Client: An arginine on a loop of my target sits against acidic side chains of my starting minibinder. The target is the bacterial UPF0235 protein Helmi_20270.

Its sequence is: MGWIQEQPGGSIRFRIRVQPRASKNEVCGLLDDALKVRLTAPPVDGEANAACLQFIAKTLGLSRSQVRLVAGETSRLKTLEVEGVSAEDLRKRFDI

The starting binder is: SYESMSFSELEQAILETHEQIMAEAKAKGDKELMAEAIQIENDLADELDDESLSSEQRFQAALKYMAKLLELAKKV

Folding the sequences together gives this model.
């Protein structure tokens, strides 16, 4: 409930905390009301952000156009917005 | 004040302040200020990666780095 923010148009915003340079991409669960995500990519440039958004889209079963970066372009703490998925399905897909 | 915030609220404030500094530094062409703001975020993230920290220690780390960002913001 508190870690996701449902938007007026039906999209969902949530925060992720990125741990870069991991051995594989994986969702690690919630920590401090943010989703901890390990990524193989380096932490901060546009390619790393694109890889992050692609991984989130794949994990949620969404197209890349359904996931966008709202804030945190140069930060390991990022706010994402997704559309076309319910809060319940989102929790199920992230296994939380 | 920041001390009365939840950790989640404090992290959001940090992110917003970081982005404000980045936008203003970019408008001025101040690459050193941009690098300093990025380093503060990286240092916080590295400190928070320590899974042995208590909730209070994580909150104190966030307060410390928020103070650093606020000092940096005075340069804009």
């Amino acid at each position: 409930m508190g870690w996701i923010q449902e938007q007026p148009g039906g999209s969902i915003r949530f925060r992720i905390r990125v741990q870069p340079r991991a051995s594989k991409n994986e969702v690690c669960g919630l920590l401090d009301d943010a989703l901890k995500v390990r990524l193989t990519a380096p932490p901060v440039d546009g390619e790393a952000n694109a890889a992050c958004l692609q991984f989130i889209a794949k994990t949620l079963g969404l197209s890349r156009s359904q996931v966008r970066l709202v804030a945190g372009e140069t930060s390991r703490l990022k706010t994402l917005e997704v559309e076309g998925v319910s809060a319940e399905d989102l929790r199920k897909r992230f296994d939380i | 004040s920041y001390e009365s915030m939840s950790f989640s609220e404090l992290e959001q404030a940090i992110l917003e302040t970081h982005e404000q500094i980045m936008a203003e530094a970019k408008a001025k062409g101040d690459k050193e200020l941009m690098a300093e703001a990025i380093q503060i975020e990286n240092d916080l993230a590295d400190e928070l990666d320590d899974e042995s920290l208590s909730s209070e220690q994580r909150f104190q780390a966030a307060l410390k780095y928020m103070a650093k960002l606020l000092e940096l913001a005075k340069k804009v």

Consultant: That is target Arg76, which pairs with Asp46 and Asp49 on the second of the binder's three helices. Every structure here is computed, and every binding outcome is inferred from those structures, not measured. I will mark target residues as such; all others are the binder's.

Client: How does a mutant with proline in place of Glu51 compare with the start in affinity?

Consultant: It is predicted to fall far short. Glu51, in the loop after helix 2, forms a salt bridge with target Lys36, whereas the mutant has no reliable bound structure. Proline removes the charge and restricts the backbone, and either could be responsible.

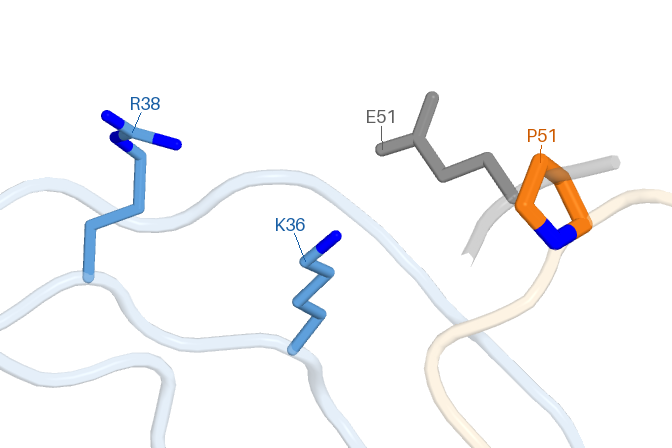
Proline in place of Glu51 near target Lys36 and Arg38, with the old side chain gray, the new one orange and target residues blue. In every panel, a dashed line is a polar contact in that particular model; the text counts only contacts that most of the models share.

Client: In what direction, if any, would arginine in place of Phe7 and glutamate in place of Gln12 move binding?

Consultant: Sharply downward, in the prediction. On helix 1, Phe7 rests against target Asp32, and Gln12 grazes target Arg15 and Thr79. The new charges look complementary to those neighbours, yet no convincing complex emerges, so nearby opposite charges are no guarantee.

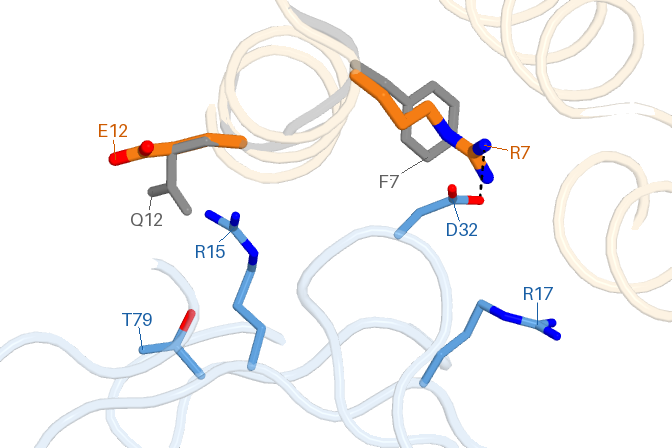
Arginine in place of Phe7 and glutamate in place of Gln12, with target Arg15, Arg17, Asp32 and Thr79.

Client: Is isoleucine in place of Phe7, with tyrosine in place of His18, a downgrade?

Consultant: Yes, a predicted downgrade. The mutant gives up the ring against target Asp32 and the histidine that hydrogen-bonds to target Thr74. Its placement is uncertain, and I cannot separate the two effects.

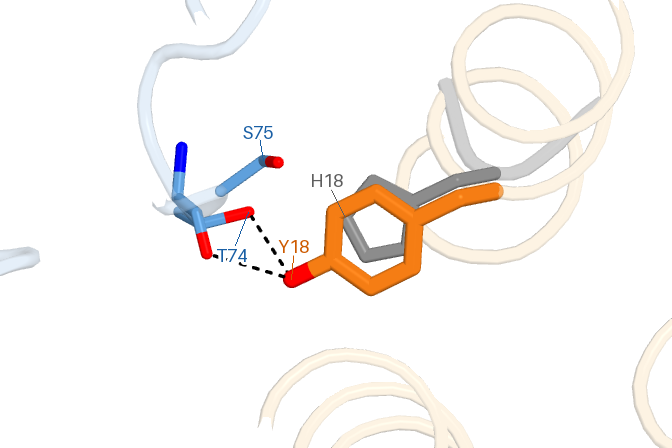
Tyrosine in place of His18, with target Thr74 and Ser75.

Client: How does serine in place of Phe7, with aspartate in place of Ser8, compare?

Consultant: Its expected affinity is far below the start's. Ser8 hydrogen-bonds to target Arg15, and although aspartate might suit an arginine, the mutant finds no dependable position. Every mutant lacking Phe7 so far does worse, suggesting that the ring matters, though each carries another substitution.

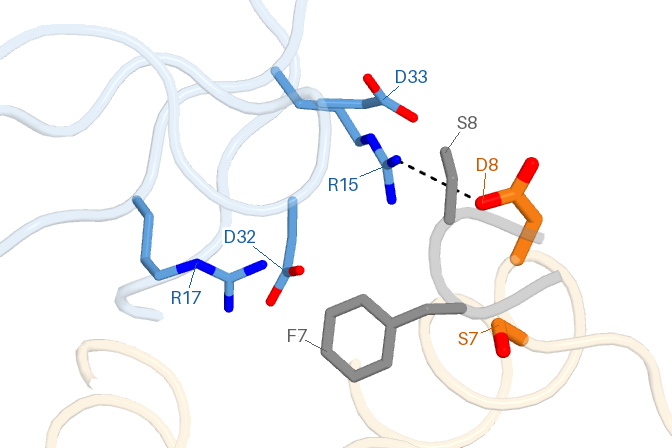
Serine in place of Phe7 and aspartate in place of Ser8, with target Arg15, Arg17, Asp32 and Asp33.

Client: Which way would proline in place of Leu15 move binding?

Consultant: Steeply downward, as modelled. Leu15 lies against target Ala71 from the middle of helix 1. Proline lacks the backbone amide hydrogen a helix needs, so it probably distorts this binding surface, and no clear docking remains.

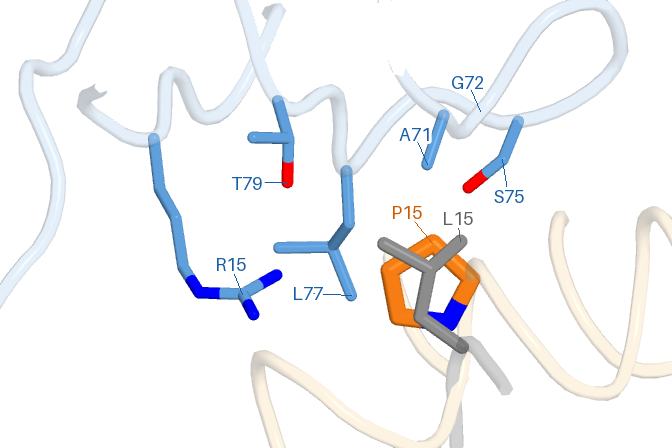
Proline in place of Leu15, with target Ala71, Leu77 and Thr79.

Client: Should I consider aspartate in place of Glu11, with tyrosine in place of Glu19, a downgrade?

Consultant: Yes, a large one by prediction. Glu11 forms a salt bridge with target Arg17 and leans on target Leu77, while Glu19 hydrogen-bonds to the backbone of target Gly72. Aspartate may be too short, or tyrosine too bulky, but the complex is too uncertain to tell.

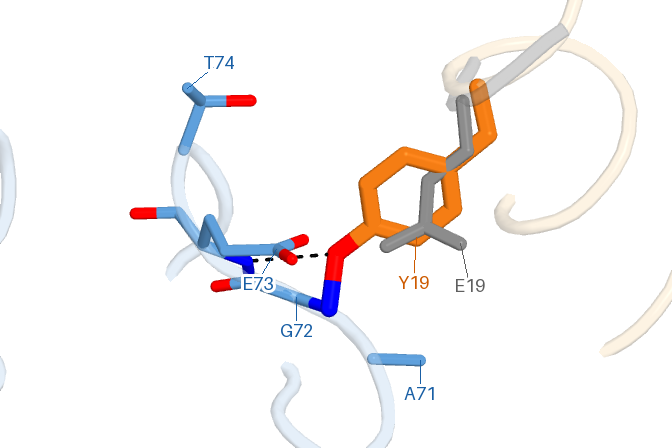
Tyrosine in place of Glu19, with target Ala71, Gly72 and Glu73.

Client: How does glutamine in place of both Asp46 and Glu51 measure up?

Consultant: It falls well short of the start in computed affinity. Neutral amides cannot preserve the salt bridges from Asp46 to target Arg76 and from Glu51 to target Lys36. That plausibly explains the lack of a settled binding mode, without showing which acid matters more.

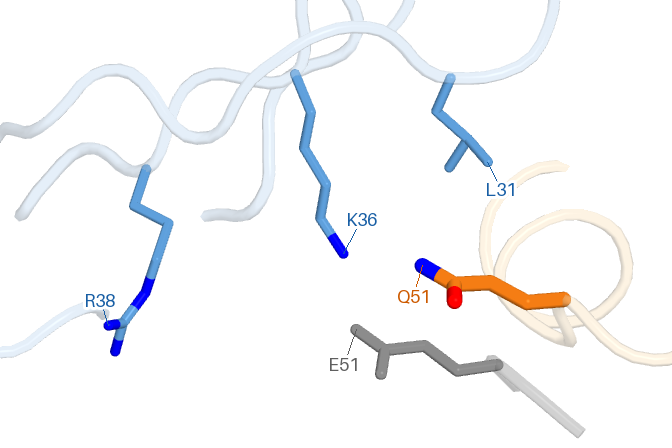
Glutamine in place of Glu51, with target Leu31, Lys36 and Arg38.

Client: In what direction would methionine in place of Glu41 move binding?

Consultant: Upward, in the prediction, making this the best design so far. On helix 2, Glu41 presses against and hydrogen-bonds to target Ser75, which methionine only brushes. Elsewhere, Glu11 gains a salt bridge with target Arg15. That bridge may help, as may avoiding a partly buried charge; the local contacts alone do not explain the gain.

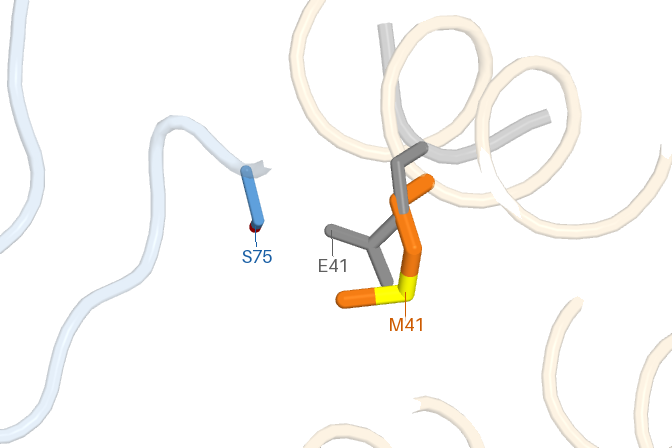
Methionine in place of Glu41, with target Ser75.

Client: With Met41 kept, is leucine in place of Gln12, plus tryptophan in place of Glu51, a downgrade?

Consultant: Yes, a severe one as modelled. Gln12 now hydrogen-bonds to target Arg15, which leucine's side chain cannot do, and tryptophan removes the charge facing target Lys36. No trustworthy complex results, as with the other mutants lacking Glu51.

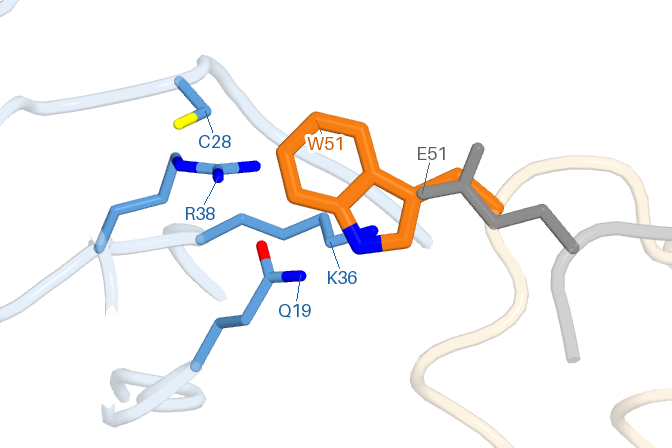
Tryptophan in place of Glu51, with target Gln19, Cys28, Lys36 and Arg38.

Client: How does aspartate in place of Glu19, with glutamate in place of Met41, compare with the best design so far?

Consultant: It is predicted to fall short. Asp19 keeps the hydrogen bond to target Gly72 but loses Glu19's packing against target Ala71. Glu41 recovers its contacts with target Ser75, while Glu11 loses its bridge to target Arg15. Undoing the earlier gain may account for the decline.

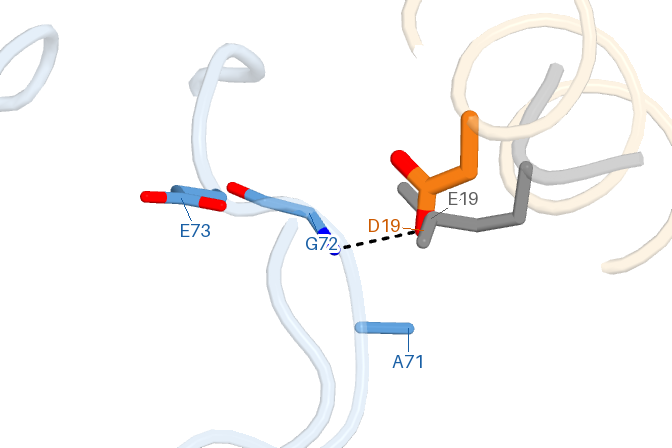
Aspartate in place of Glu19, with target Ala71, Gly72 and Glu73.

Client: Where would aspartate in place of Glu19, with lysine in place of Ser55, take binding?

Consultant: Strongly upward, by prediction, so both join Met41. Asp19 keeps the contacts with target Ala71 and Gly72. On helix 3, Ser55 has no stable target contact, and lysine just reaches target Asp32. Glu11 now nestles against target Arg15, Gln12 hydrogen-bonds to target Thr79, and Leu44 meets target Leu77, while Leu15 leaves target Ala71 and Ile38 leaves target Thr74. Perhaps a positive charge near that acidic loop helps reseat the binder, but neither substitution is isolated.

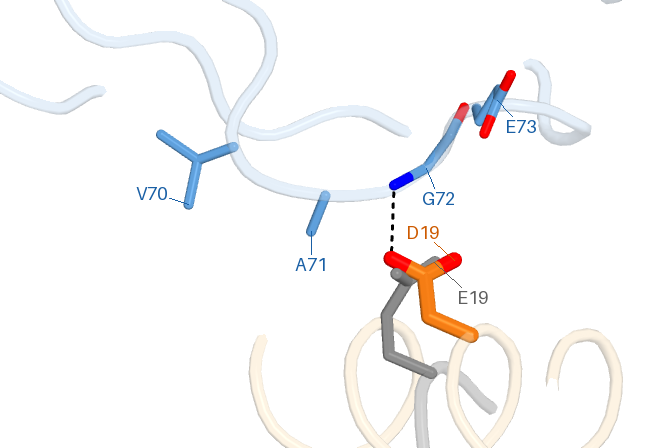
Aspartate in place of Glu19, with target Val70, Ala71, Gly72 and Glu73.

Client: Is glutamine in place of Leu48 a downgrade from that design?

Consultant: Yes, a large predicted downgrade. Leu48, on helix 2, fits against target Arg17 and Leu77, whereas glutamine only skims target Arg17, Leu31 and Asp32. Leu44 also loses target Leu77. A polar amide probably disrupts this hydrophobic patch, and new contacts from Ile38 to target Thr74 and Asn42 to target Arg76 do not compensate.

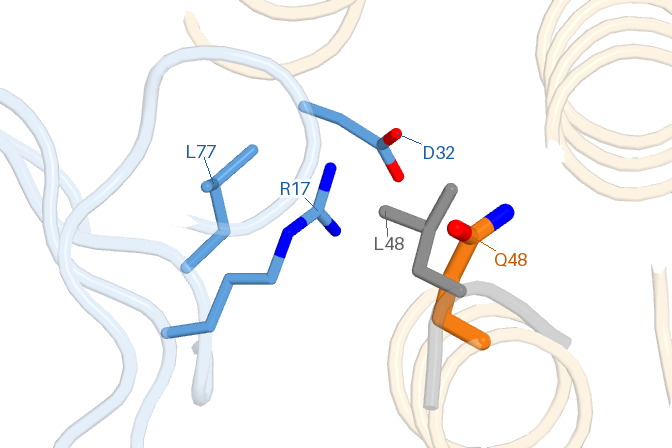
Glutamine in place of Leu48, with target Arg17, Asp32 and Leu77.

Client: How does lysine in place of Arg58 compare?

Consultant: It trails the best design so far in expected affinity. At this helix 3 position, both residues pair with target Asp32 and sit near the like-charged target Arg17, but only arginine lies against target Leu31. Its broad, flat tip may matter, since the mutant does worse even though Lys55 gains a bridge to target Asp33 and Asn42 a backbone hydrogen bond to target Arg76.

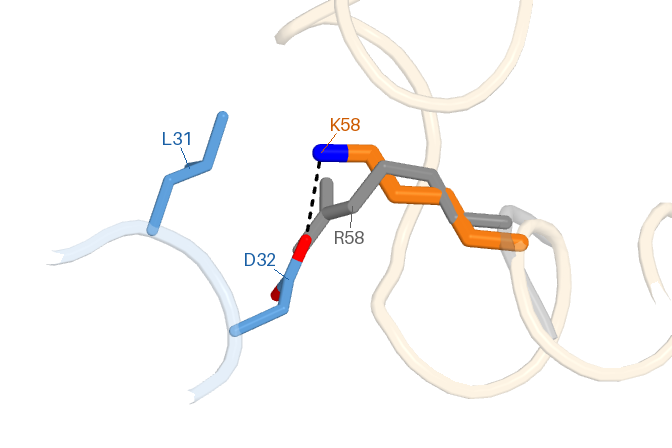
Lysine in place of Arg58, with target Leu31 and Asp32.

Client: Which way would isoleucine in place of Leu15 and leucine in place of Ala25 move binding?

Consultant: Upward, as computed, and both are carried forward. Leu15 currently contacts target Leu77 and Lys78; isoleucine keeps those and adds target Arg15 and Ala71, while Gln12 settles against target Thr79. Neither residue at position 25 steadily touches the target. A better fit at 15 is the likelier explanation, though Leu25 could help indirectly.

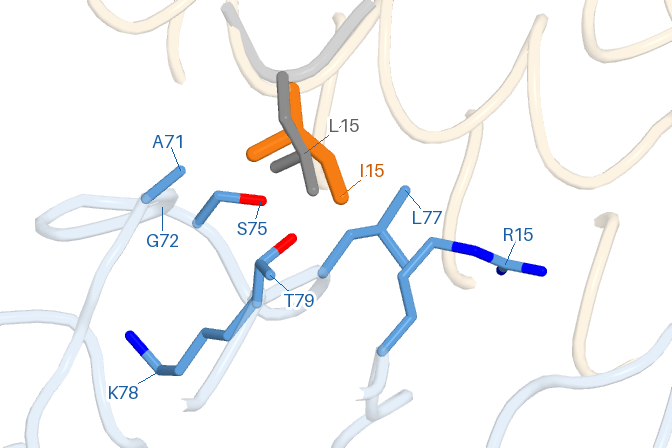
Isoleucine in place of Leu15, with target Arg15, Ala71, Leu77 and Lys78.

Client: Would phenylalanine in place of Leu44, with arginine in place of Ala45, be a downgrade?

Consultant: Yes, the prediction is a major one. Leu44 rests on target Leu77 and Ala45 on target Arg76, and the mutant cannot be placed reliably. Larger side chains may crowd this face of helix 2, and the new arginine may repel the target's.

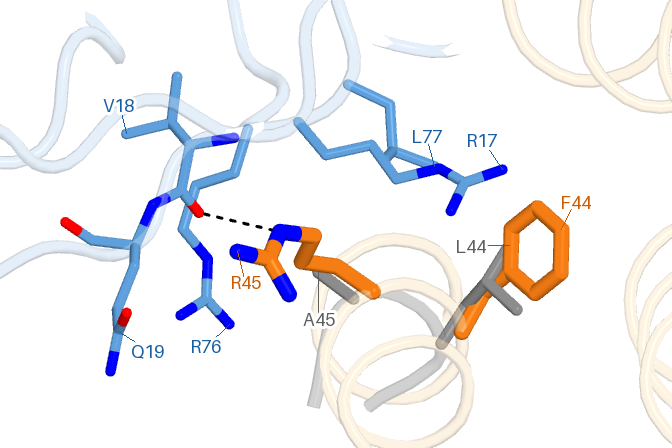
Phenylalanine in place of Leu44 and arginine in place of Ala45, with target Arg17, Arg76 and Leu77.

Client: How does phenylalanine in place of His18, with glutamate in place of Asp19, compare?

Consultant: It falls short in modelled affinity. His18 sits against target Thr74, whereas phenylalanine shifts to target Ser75. Glu19 makes the same contacts as Asp19, with target Ala71 and Gly72. The shifted ring may be the cost, but the longer acid could also contribute.

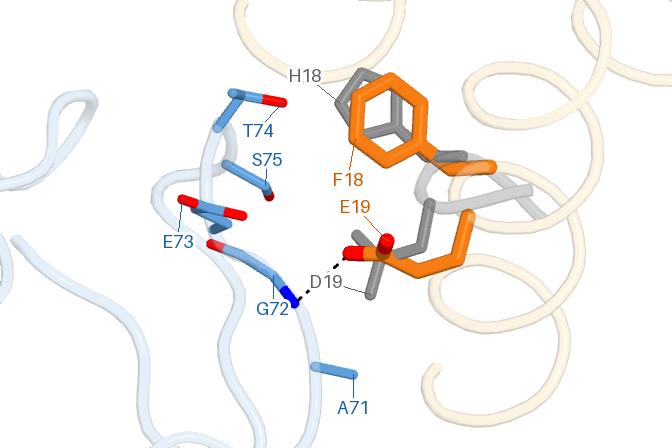
Phenylalanine in place of His18 and glutamate in place of Asp19, with target Ala71, Gly72, Thr74 and Ser75.

Client: In what direction would methionine in place of Asn42 and lysine in place of Leu48 move binding?

Consultant: Far downward, by prediction. Asn42 only grazes target Arg76, while Leu48 covers target Arg17 and Leu77. The mutant has no credible bound arrangement. I suspect the lysine, which brings a positive charge beside an arginine and, like glutamine, makes a hydrophobic position polar.

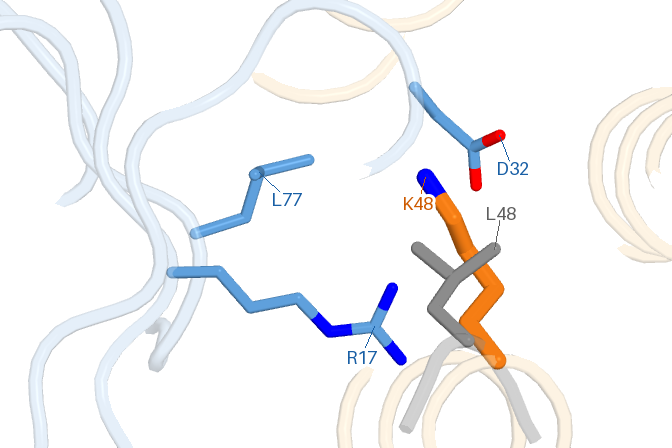
Lysine in place of Leu48, with target Arg17, Asp32 and Leu77.

Client: Which design is best overall?

Consultant: The one carrying Ile15, Asp19, Leu25, Met41 and Lys55. It is predicted to bind far better than the start, with a confidently modelled interface.

Its sequence is: SYESMSFSELEQAIIETHDQIMAELKAKGDKELMAEAIQIMNDLADELDDESLSKEQRFQAALKYMAKLLELAKKV

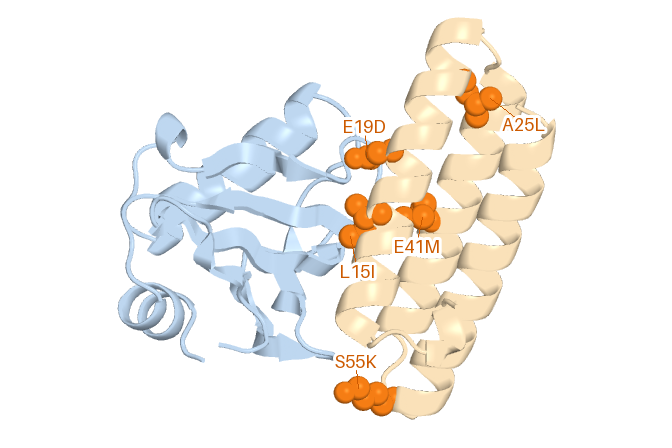
The whole final complex, with the target pale blue, the binder pale orange and side chains that differ from the start as orange spheres.

Client: What does this target want from a binder?

Consultant: The predictions favor a hydrophobic centre around target Leu77, supplied by Ile15, Leu44 and Leu48, with a small Ala45 against target Arg76. Around it they favor complementary charges: Glu11 for target Arg15 and Arg17, Asp46 for target Arg76, Glu51 for target Lys36, and Arg58 for target Asp32, where arginine also covers target Leu31.

Along helix 1, the favored design keeps Phe7 on target Asp32, His18 and Met22 on target Thr74, and hydrogen bonds from Ser8, Gln12 and Asp19 to target Arg15, Thr79 and Gly72 respectively. Methionine is preferred to glutamate at 41, while Asp19 with Lys55, and Ile15 with Leu25, are supported only as pairs.

The predictions disfavor proline at 15 or 51, a polar side chain at 48 and lysine at 58. Less certainly, because those substitutions come in pairs, they argue against replacing Phe7 or His18, shortening Glu11, neutralizing Asp46 and Glu51, or adding bulk at 44 and 45.